A phenylalanine on one of the target's helices sat in the middle of this site, with helical surface on one side and an exposed strand edge on the other. The target was a DUF3168 domain-containing protein from Pseudomonas, and the binder was a 126-residue nanobody. All structures and binding changes here were computed, not measured.

Target sequence: MIEKSLIDRLSPLVDGRVYFGVAPVDAAQPRLVIQTVGTTTGFTLAGWDGSSDLAIQLDAWGESFLEALTLAGLAFAAMTTDDADFTTGSADRLADVFENDTKLFSVSWEYTLQP

Starting nanobody: DVQLVESGGGLVQAGGSLRLSCAASGFTFGSATMYWGRQAPGKGREWVSGILEGTDSTAYASSVKGRFTISRDNAKNTLYLQMNNLKPEDTALYYCVKLARPFTSTSYGRGDFLYWGQGTQVTVSS

Co-folded model of the target and the binder:
């Protein structure tokens, strides 16, 4: 299951602070948040190729921009190392976020994964 | 030609220390994001530590934080991993890794993510 694979791969980077969708209000920093963005369907001239790519957004949160950026960089290496559970087809940087209410920073990447 | 050559591995008893080195060439070293990764027998690759381009900000996997220190010497084009208080579970092939393009790049495709060294073996005995 792709969700378990993501948690297992990413948890060592943040001492288990990996969350889907939204982190708890009082979550410790740094942390990672995963959002499923959608699936991408592949086609060939012979028709449907049977592959189903998954797009995920990975948000690296920290108490400073540098902390968030650094976590995103280590997570990038983790996400782009192929293994038996998935391979990564692309990675795209998204807009950085500063959340004024919490004073937290996010550096985010979108990855396309091929199970 | 990017080249990454790890050295400094060996056999060490639990509680001991080792310092790994990675001699790098073929790119502007201080402008590169670099990592240490490892692979234990029968397991997948595990990320250990990274050092960001420009600022040299560092991050660590929780299993090594407080025991391992990543650093680099830009004058010598060398990346280091100081490993203290080694445990048997640290036994692995350790890899020097370079991010293929600056982390300020906004888009990457398959086959253009990372350059890997050949690795240096660390064996921690009880």
């Amino acid at each position: 299951m792709i969700e378990k694979s993501l948690i297992d791969r990413l948890s060592p980077l943040v001492d288990g602070r990996v969350y889907f969708g939204v982190a708890p209000v009082d979550a410790a920093q740094p942390r990672l948040v995963i959002q499923t963005v959608g699936t991408t369907t592949g086609f060939t001239l012979a028709g449907w190729d049977g592959s189903s790519d998954l797009a995920i957004q990975l948000d690296a949160w920290g108490e400073s921009f540098l902390e968030a950026l650094t976590l995103a960089g280590l997570a990038f290496a983790a996400m782009t190392t192929d293994d038996a559970d998935f391979t990564t087809g692309s990675a795209d940087r998204l807009a950085d976020v500063f959340e004024n209410d919490t004073k937290l920073f996010s550096v985010s990447w979108e990855y396309t994964l091929q199970p | 030609d990017v080249q990454l050559v790890e050295s400094g591995g060996g056999l060490v008893q639990a509680g001991g220390s080792l310092r790994l080195s990675c001699a790098a060439s073929g790119f502007t070293f201080g402008s590169a994001t670099m990592y240490w990764g490892r692979q234990a027998p029968g397991k997948g690759r595990e990320w250990v530590s990274g050092i960001l381009e420009g600022t040299d900000s560092t991050a660590y996997a929780s299993s090594v934080k407080g025991r391992f220190t990543i650093s680099r010497d830009n004058a010598k084009n060398t990346l280091y991993l100081q490993m203290n208080n080694l445990k048997p579970e640290d036994t692995a092939l350790y890899y020097c890794v370079k991010l293929a393009r600056p982390f300020t790049s906004t888009s990457y495709g398959r086959g253009d993510f990372l350059y890997w060294g050949q690795g240096t073996q660390v064996t921690v005995s009880s």

Numbering is sequential along each chain, with no antibody scheme. Initially, the binder's CDR3 surrounded that phenylalanine, Phe76, with Leu99, Phe103, Tyr108 and Phe113, while its backbone paired with the target strand from Gly89 to Arg93. Each variant was made from the best design so far, which I'll call the template.

The predicted verdict on Ser57Tyr with Arg110Asn was reduced binding. Arg110 had formed a salt bridge with target Asp82 and hydrogen bonds to Thr88, Gly89 and Gln114, whereas the short, neutral asparagine only grazed Gly89. Tyr57 lay against target Leu66 and Thr70 but lacked serine's hydrogen bond to Thr70. Either loss of polar contacts could have contributed.

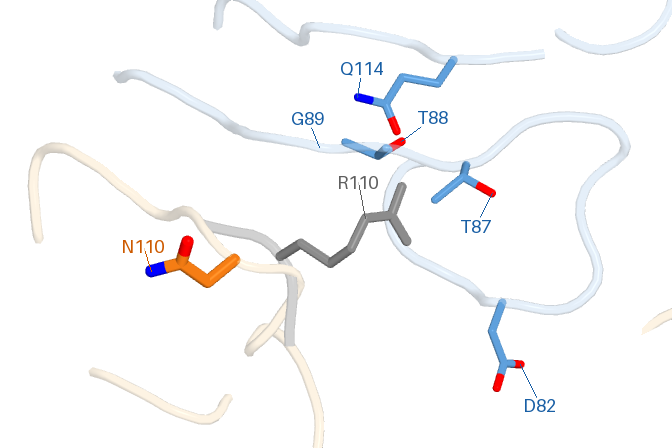
Arg110Asn is shown near target Asp82, Gly89 and Gln114, with the old side chain gray, the new one orange and target residues blue. These views use one predicted model apiece and draw its polar contacts as dashes; the description keeps to bonds found in a majority of the models.

When Phe103Tyr and Tyr108Asp were applied, modelled binding went down sharply, and no reliable pose emerged. Both original rings had touched target Phe76 and Trp109. Putting a carboxylate against that aromatic surface was probably costly, though its effect could not be separated from that of the new hydroxyl at 103.

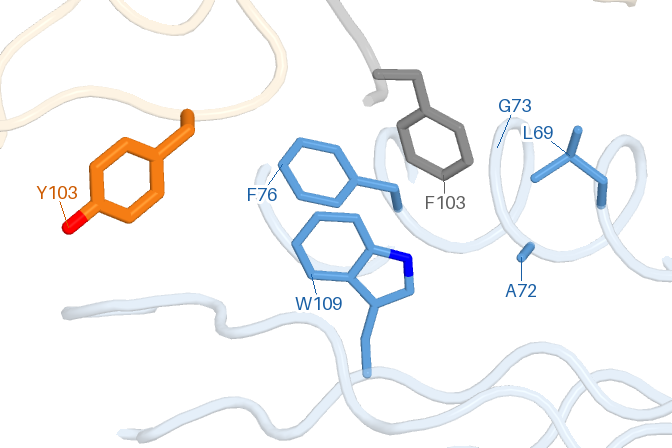
Phe103Tyr is laid onto the earlier pose beside target Leu69, Phe76 and Trp109.

Tyr35Ser with Tyr108Val made predicted binding weaker. Tyr35 had covered target Gly73, Leu74 and Ala77, but serine hydrogen-bonded to Thr70 instead. Val108 met target Ser90 rather than Phe76 and Trp109. The whole binder shifted, taking its Trp47 toward target Leu66, Glu67 and Thr70, which suggested that one or both tyrosines had held it in register.

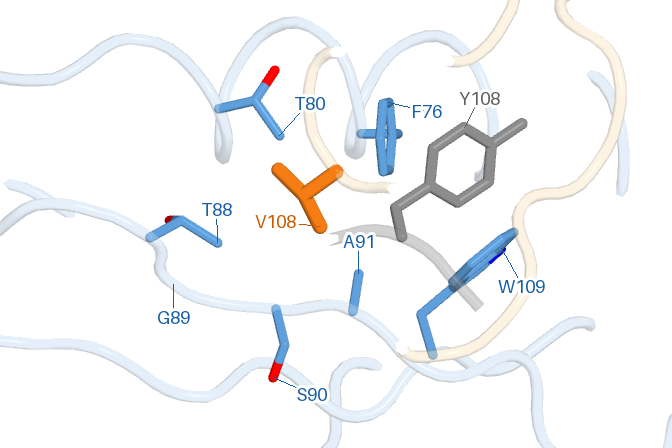
Tyr108Val is shown with target Phe76, Ser90 and Trp109.

Where Leu52Val and Phe113Leu were made, computed affinity fell steeply. Leu52 had touched target Leu69, and Phe113 had nestled among target Phe76, Thr80, Thr88 and Ser90. The smaller side chains may have left gaps despite being hydrophobic, but the complex was too uncertain to show this.

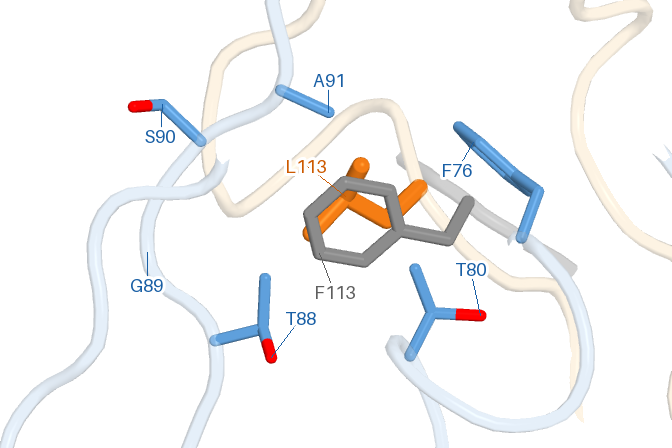
Phe113Leu is shown among target Phe76, Thr80, Thr88 and Ser90.

The variant with Tyr35Glu, Phe103Tyr, Thr106Ser and Ser107Lys had an estimated affinity far below the template's. It could not be placed with confidence. The mutations disturbed both the contacts with the target helix and the segment that met target Asp92 and Arg93. Lysine near Asp92 might look attractive, but any benefit was evidently outweighed.

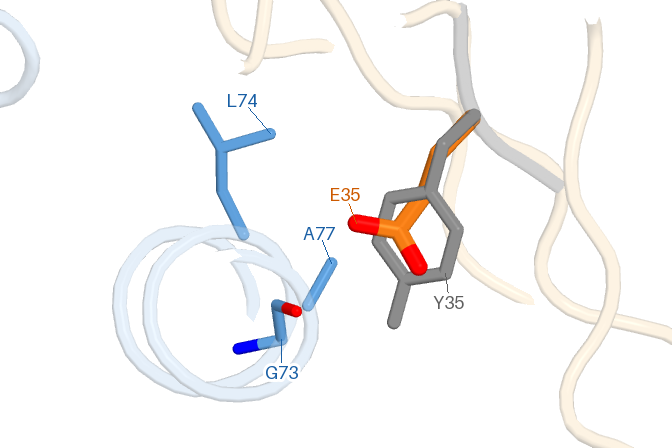
Tyr35Glu is superimposed on the earlier pose near target Gly73, Leu74 and Ala77.

For Phe103Pro with Gly109Arg, the prediction was a large decline from the template, without a dependable pose. Proline removed the ring that had spanned target Leu69, Phe76 and Trp109, and it also restricts the backbone. Together with the loss of a flexible glycine, that may have distorted CDR3.

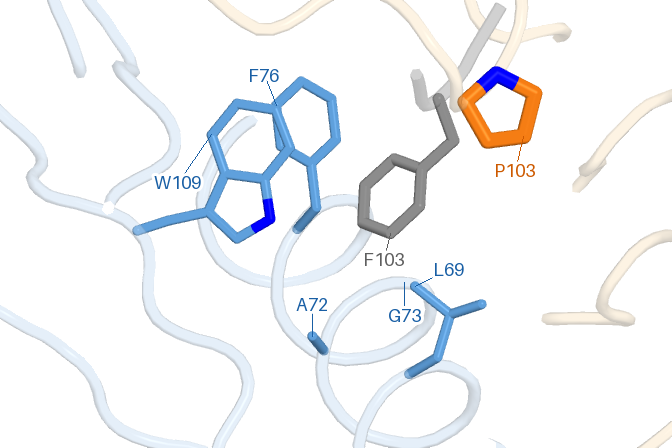
Phe103Pro is shown beside target Leu69, Phe76 and Trp109.

The verdict on Leu52Ile with Tyr108Trp was improved predicted binding. Trp108 kept the contacts with target Phe76 and Trp109 and the backbone hydrogen bond to Ala91, and now also packed against Ala91. Ile52 touched target Thr70 in place of Leu69. The larger indole plausibly filled the space between helix and strand better, although neither mutation was tested alone. Both entered the template.

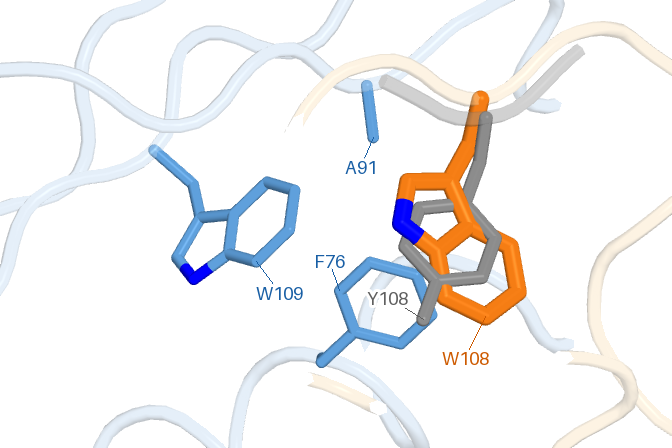
Tyr108Trp is shown against target Phe76, Ala91 and Trp109.

With Phe113Gln and Leu114Thr applied, expected binding dropped a long way, and the binder's position became uncertain. Leu114 had only brushed target Ala77, Thr80 and Thr81, so I would first suspect the exchange of the well-packed Phe113 ring for a polar amide.

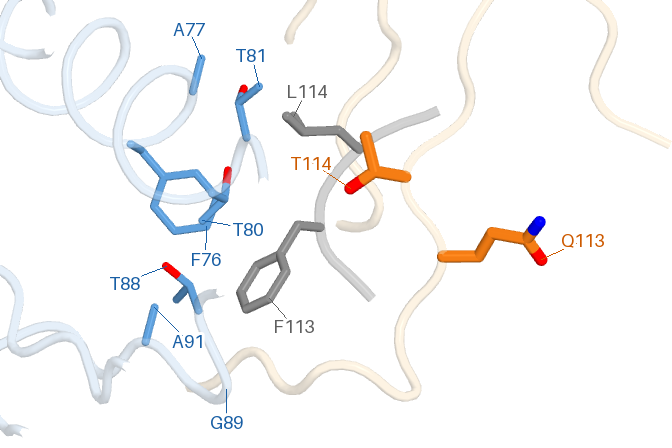
Phe113Gln and Leu114Thr are laid onto the earlier pose near target Phe76, Ala77, Thr80 and Thr81.

Gly50Ala with Leu114Ile made modelled binding much weaker. Neither original residue had much contact, with Gly50 just skimming target Leu74, yet no trustworthy pose remained. The contacts did not explain this result.

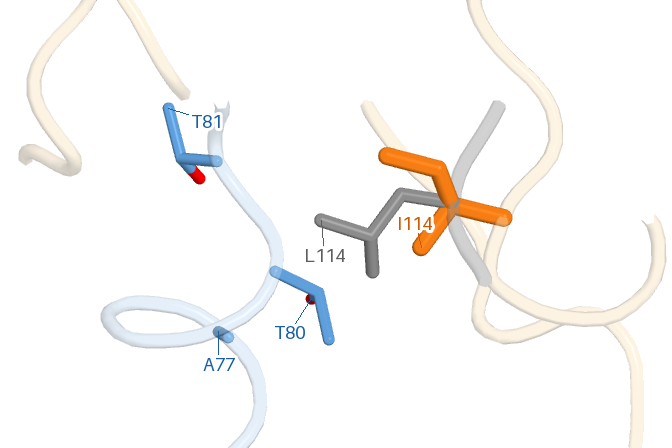
Leu114Ile is shown near target Ala77, Thr80 and Thr81.

Where Ile52Leu and Leu99Asp were introduced, predicted affinity plunged and the pose was unresolved. Leucine at 52 had been tolerated in the starting design, which pointed toward Asp99. It put a charge where leucine had rested on target Phe76, probably at a heavy desolvation cost.

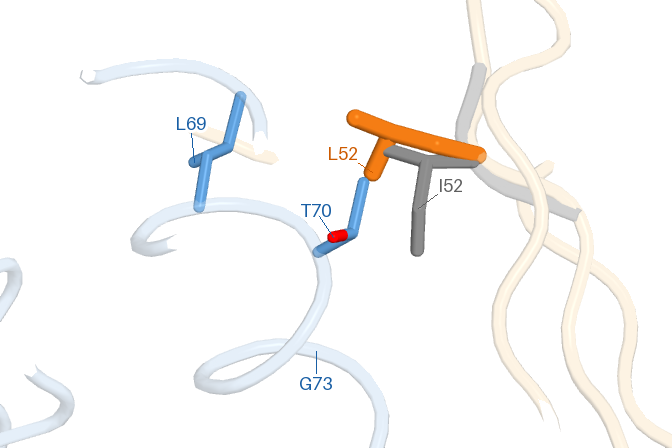
Ile52Leu is overlaid on the earlier pose beside target Leu69, Thr70 and Gly73.

The Phe103Arg and Arg110Tyr variant was estimated to bind far less tightly than the template. No convincing complex formed. Arginine brought charge to the largely nonpolar patch around target Leu69 and Trp109, while tyrosine may have been unable to reproduce Arg110's hydrogen bonds, which in this template reached target Thr87 and Gln114.

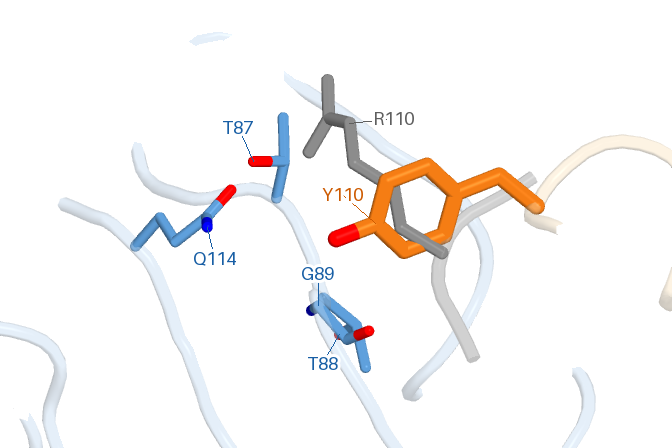
Arg110Tyr is laid onto the earlier pose near target Thr87, Gly89 and Gln114.

For Ile52Thr with Phe113Gln, the computed result was a steep decline, with no settled pose. Both mutations made packing residues more polar, one at target Thr70 and the other beside Phe76. Glutamine at 113 had now fared badly with different partners, strengthening the case for the ring.

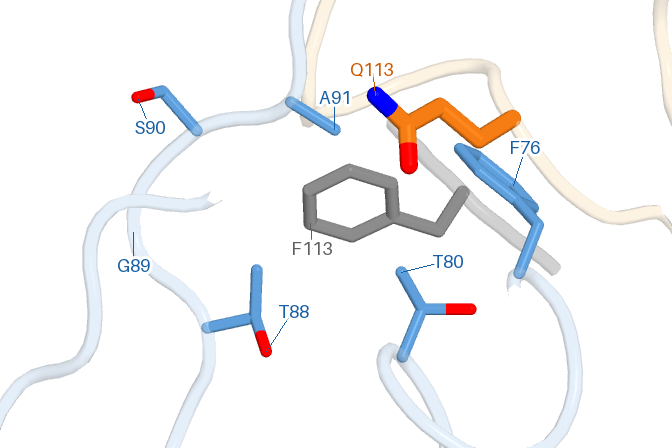
Phe113Gln is shown among target Phe76, Thr80, Thr88 and Ser90.

The predicted verdict on Phe103Tyr with Trp108Met was greatly reduced binding. Tyr103 gained hydrogen bonds to the backbone of target Leu69 and Gly73 but stopped packing against Ala72 and Phe76. Met108 still reached target Phe76 and Trp109 but lost the packing on Ala91. The new hydrogen bonds apparently did not repay the lost nonpolar contact.

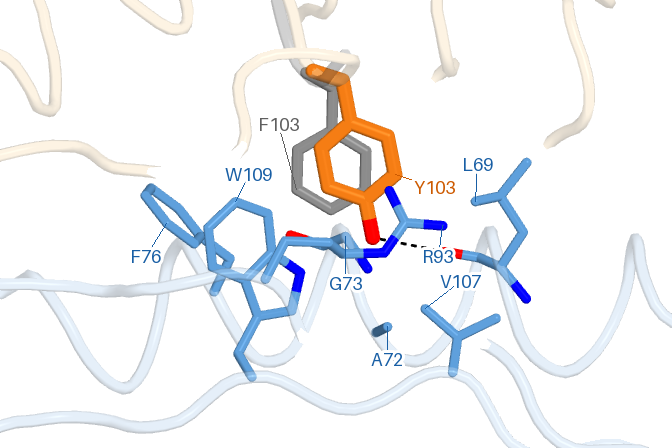
Phe103Tyr is shown with target Leu69, Gly73, Phe76 and Trp109.

When Phe29Leu and Ala59Ile were applied, modelled binding went up. Ala59 had reached only target Leu74, while isoleucine stretched across Thr70, Leu71 and Leu74, and binder Ser57 regained its hydrogen bond to Thr70. Position 29 had no lasting target contact either way, so fuller coverage of the helix was the likelier cause. Both mutations were carried forward.

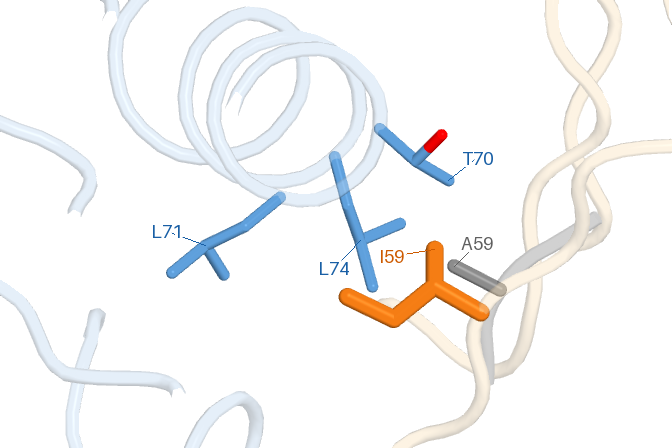
Ala59Ile is shown against target Thr70, Leu71 and Leu74.

Together, Ser57Arg, Thr58Asn, Phe103Trp and Gly109Ser made predicted binding far weaker, leaving no credible pose. Arginine may have been too long for serine's place by target Leu66 and Thr70, and tryptophan too bulky against the helix at Gly73. The blame could not be assigned to any one mutation.

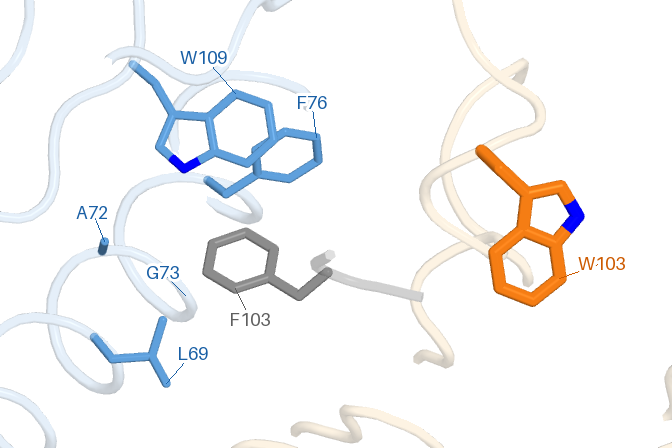
Phe103Trp is superimposed on the earlier pose near target Leu69, Gly73 and Trp109.

Where Thr106Ser and Leu114Ile were made, computed affinity slid a long way. Ser106 kept its backbone hydrogen bond with target Arg93 but lost the packing. Ile114 no longer brushed target Ala77, and binder Trp47 gave up its contacts with Ala77 and Thr81 for Pro12 and Leu13. This was another setback involving Ile114, hinting that branching close to the backbone fitted poorly there.

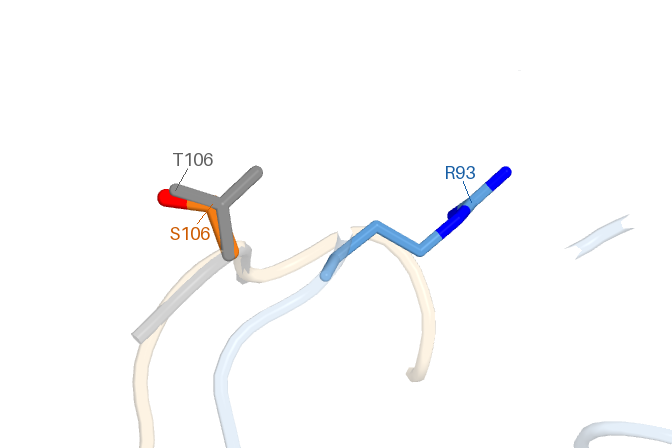
Thr106Ser is shown beside target Arg93.

The Ile59Ala and Trp108Tyr variant had an estimated affinity much lower than the template's. These reversions removed packing on target Leu71 and Ala91, respectively. Because binder Leu29 and Ile52 stayed in place, the result supported Ile59, Trp108 or both as contributors to the earlier gains.

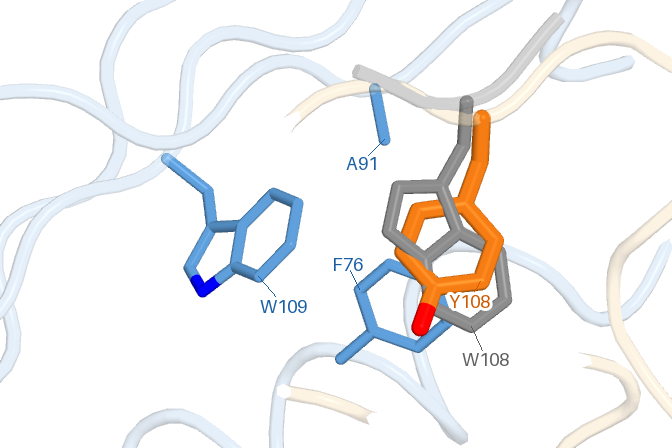
Trp108Tyr is shown with target Phe76, Ala91 and Trp109.

For Ser31Asp, Arg101Lys, Phe103Leu and Gly109Lys, the prediction was an improvement over the template, and all were kept. Leu103 held on to target Leu69 and Trp109, gave up Ala72, Gly73 and Phe76, and gained a hydrogen bond from its backbone to Arg93, although binder Thr106 stopped packing on that arginine. Positions 31 and 101 made no persistent contact, and Lys109 only skimmed target Gly89 and Ser90. Leucine may have let the loop settle better, but the contacts did not clearly account for the gain.

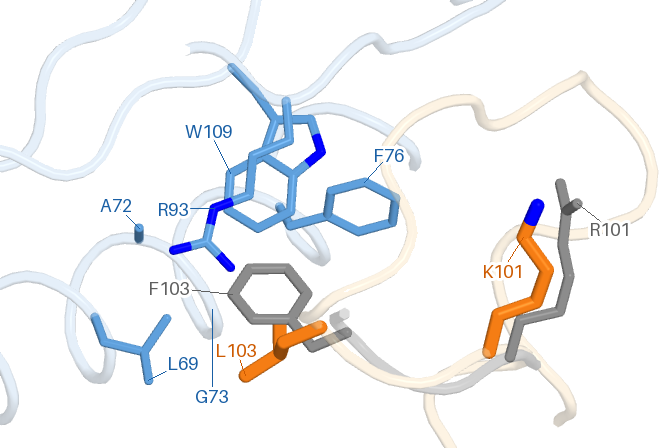
Phe103Leu and Arg101Lys are shown with target Leu69, Arg93 and Trp109.

That variant was the best overall, with a confidently modelled interface and far better predicted binding than the start. It carried Phe29Leu, Ser31Asp, Leu52Ile, Ala59Ile, Arg101Lys, Phe103Leu, Tyr108Trp and Gly109Lys.

Final nanobody: DVQLVESGGGLVQAGGSLRLSCAASGFTLGDATMYWGRQAPGKGREWVSGIIEGTDSTIYASSVKGRFTISRDNAKNTLYLQMNNLKPEDTALYYCVKLAKPLTSTSWKRGDFLYWGQGTQVTVSS

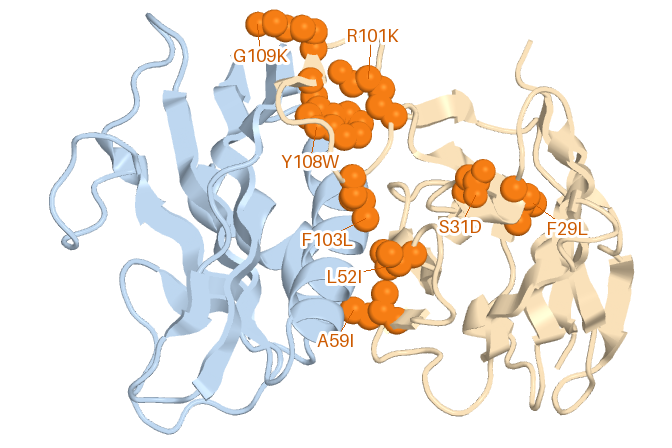
The final complex is shown with the target pale blue, the binder pale orange and the side chains that differ from the start as orange spheres.

Bearing in mind that mutations always came in groups, the predictions favored a hydrophobic collar around target Phe76, made of tryptophan at binder position 108, phenylalanine at 113 and leucine at 99. Position 103 did best with leucine or phenylalanine against target Leu69 and Trp109. Along the helix, the preferred binder had isoleucines at 52 and 59, aromatic Tyr35 and Trp47, and a small hydrogen-bonding Ser57. Along the strand, it kept backbone pairing through Thr106, Trp108 and Arg110, with the arginine also reaching target Asp82.

The predictions disfavored variants that put charged or polar side chains into the collar, shrank the rings at 35, 108 or 113, or replaced Arg110. The same went for tyrosine, tryptophan, arginine or proline at 103. Even mild changes at binder Gly50 and Leu114 appeared only in variants predicted to bind much worse, so light contact was no guarantee that a position was free to change.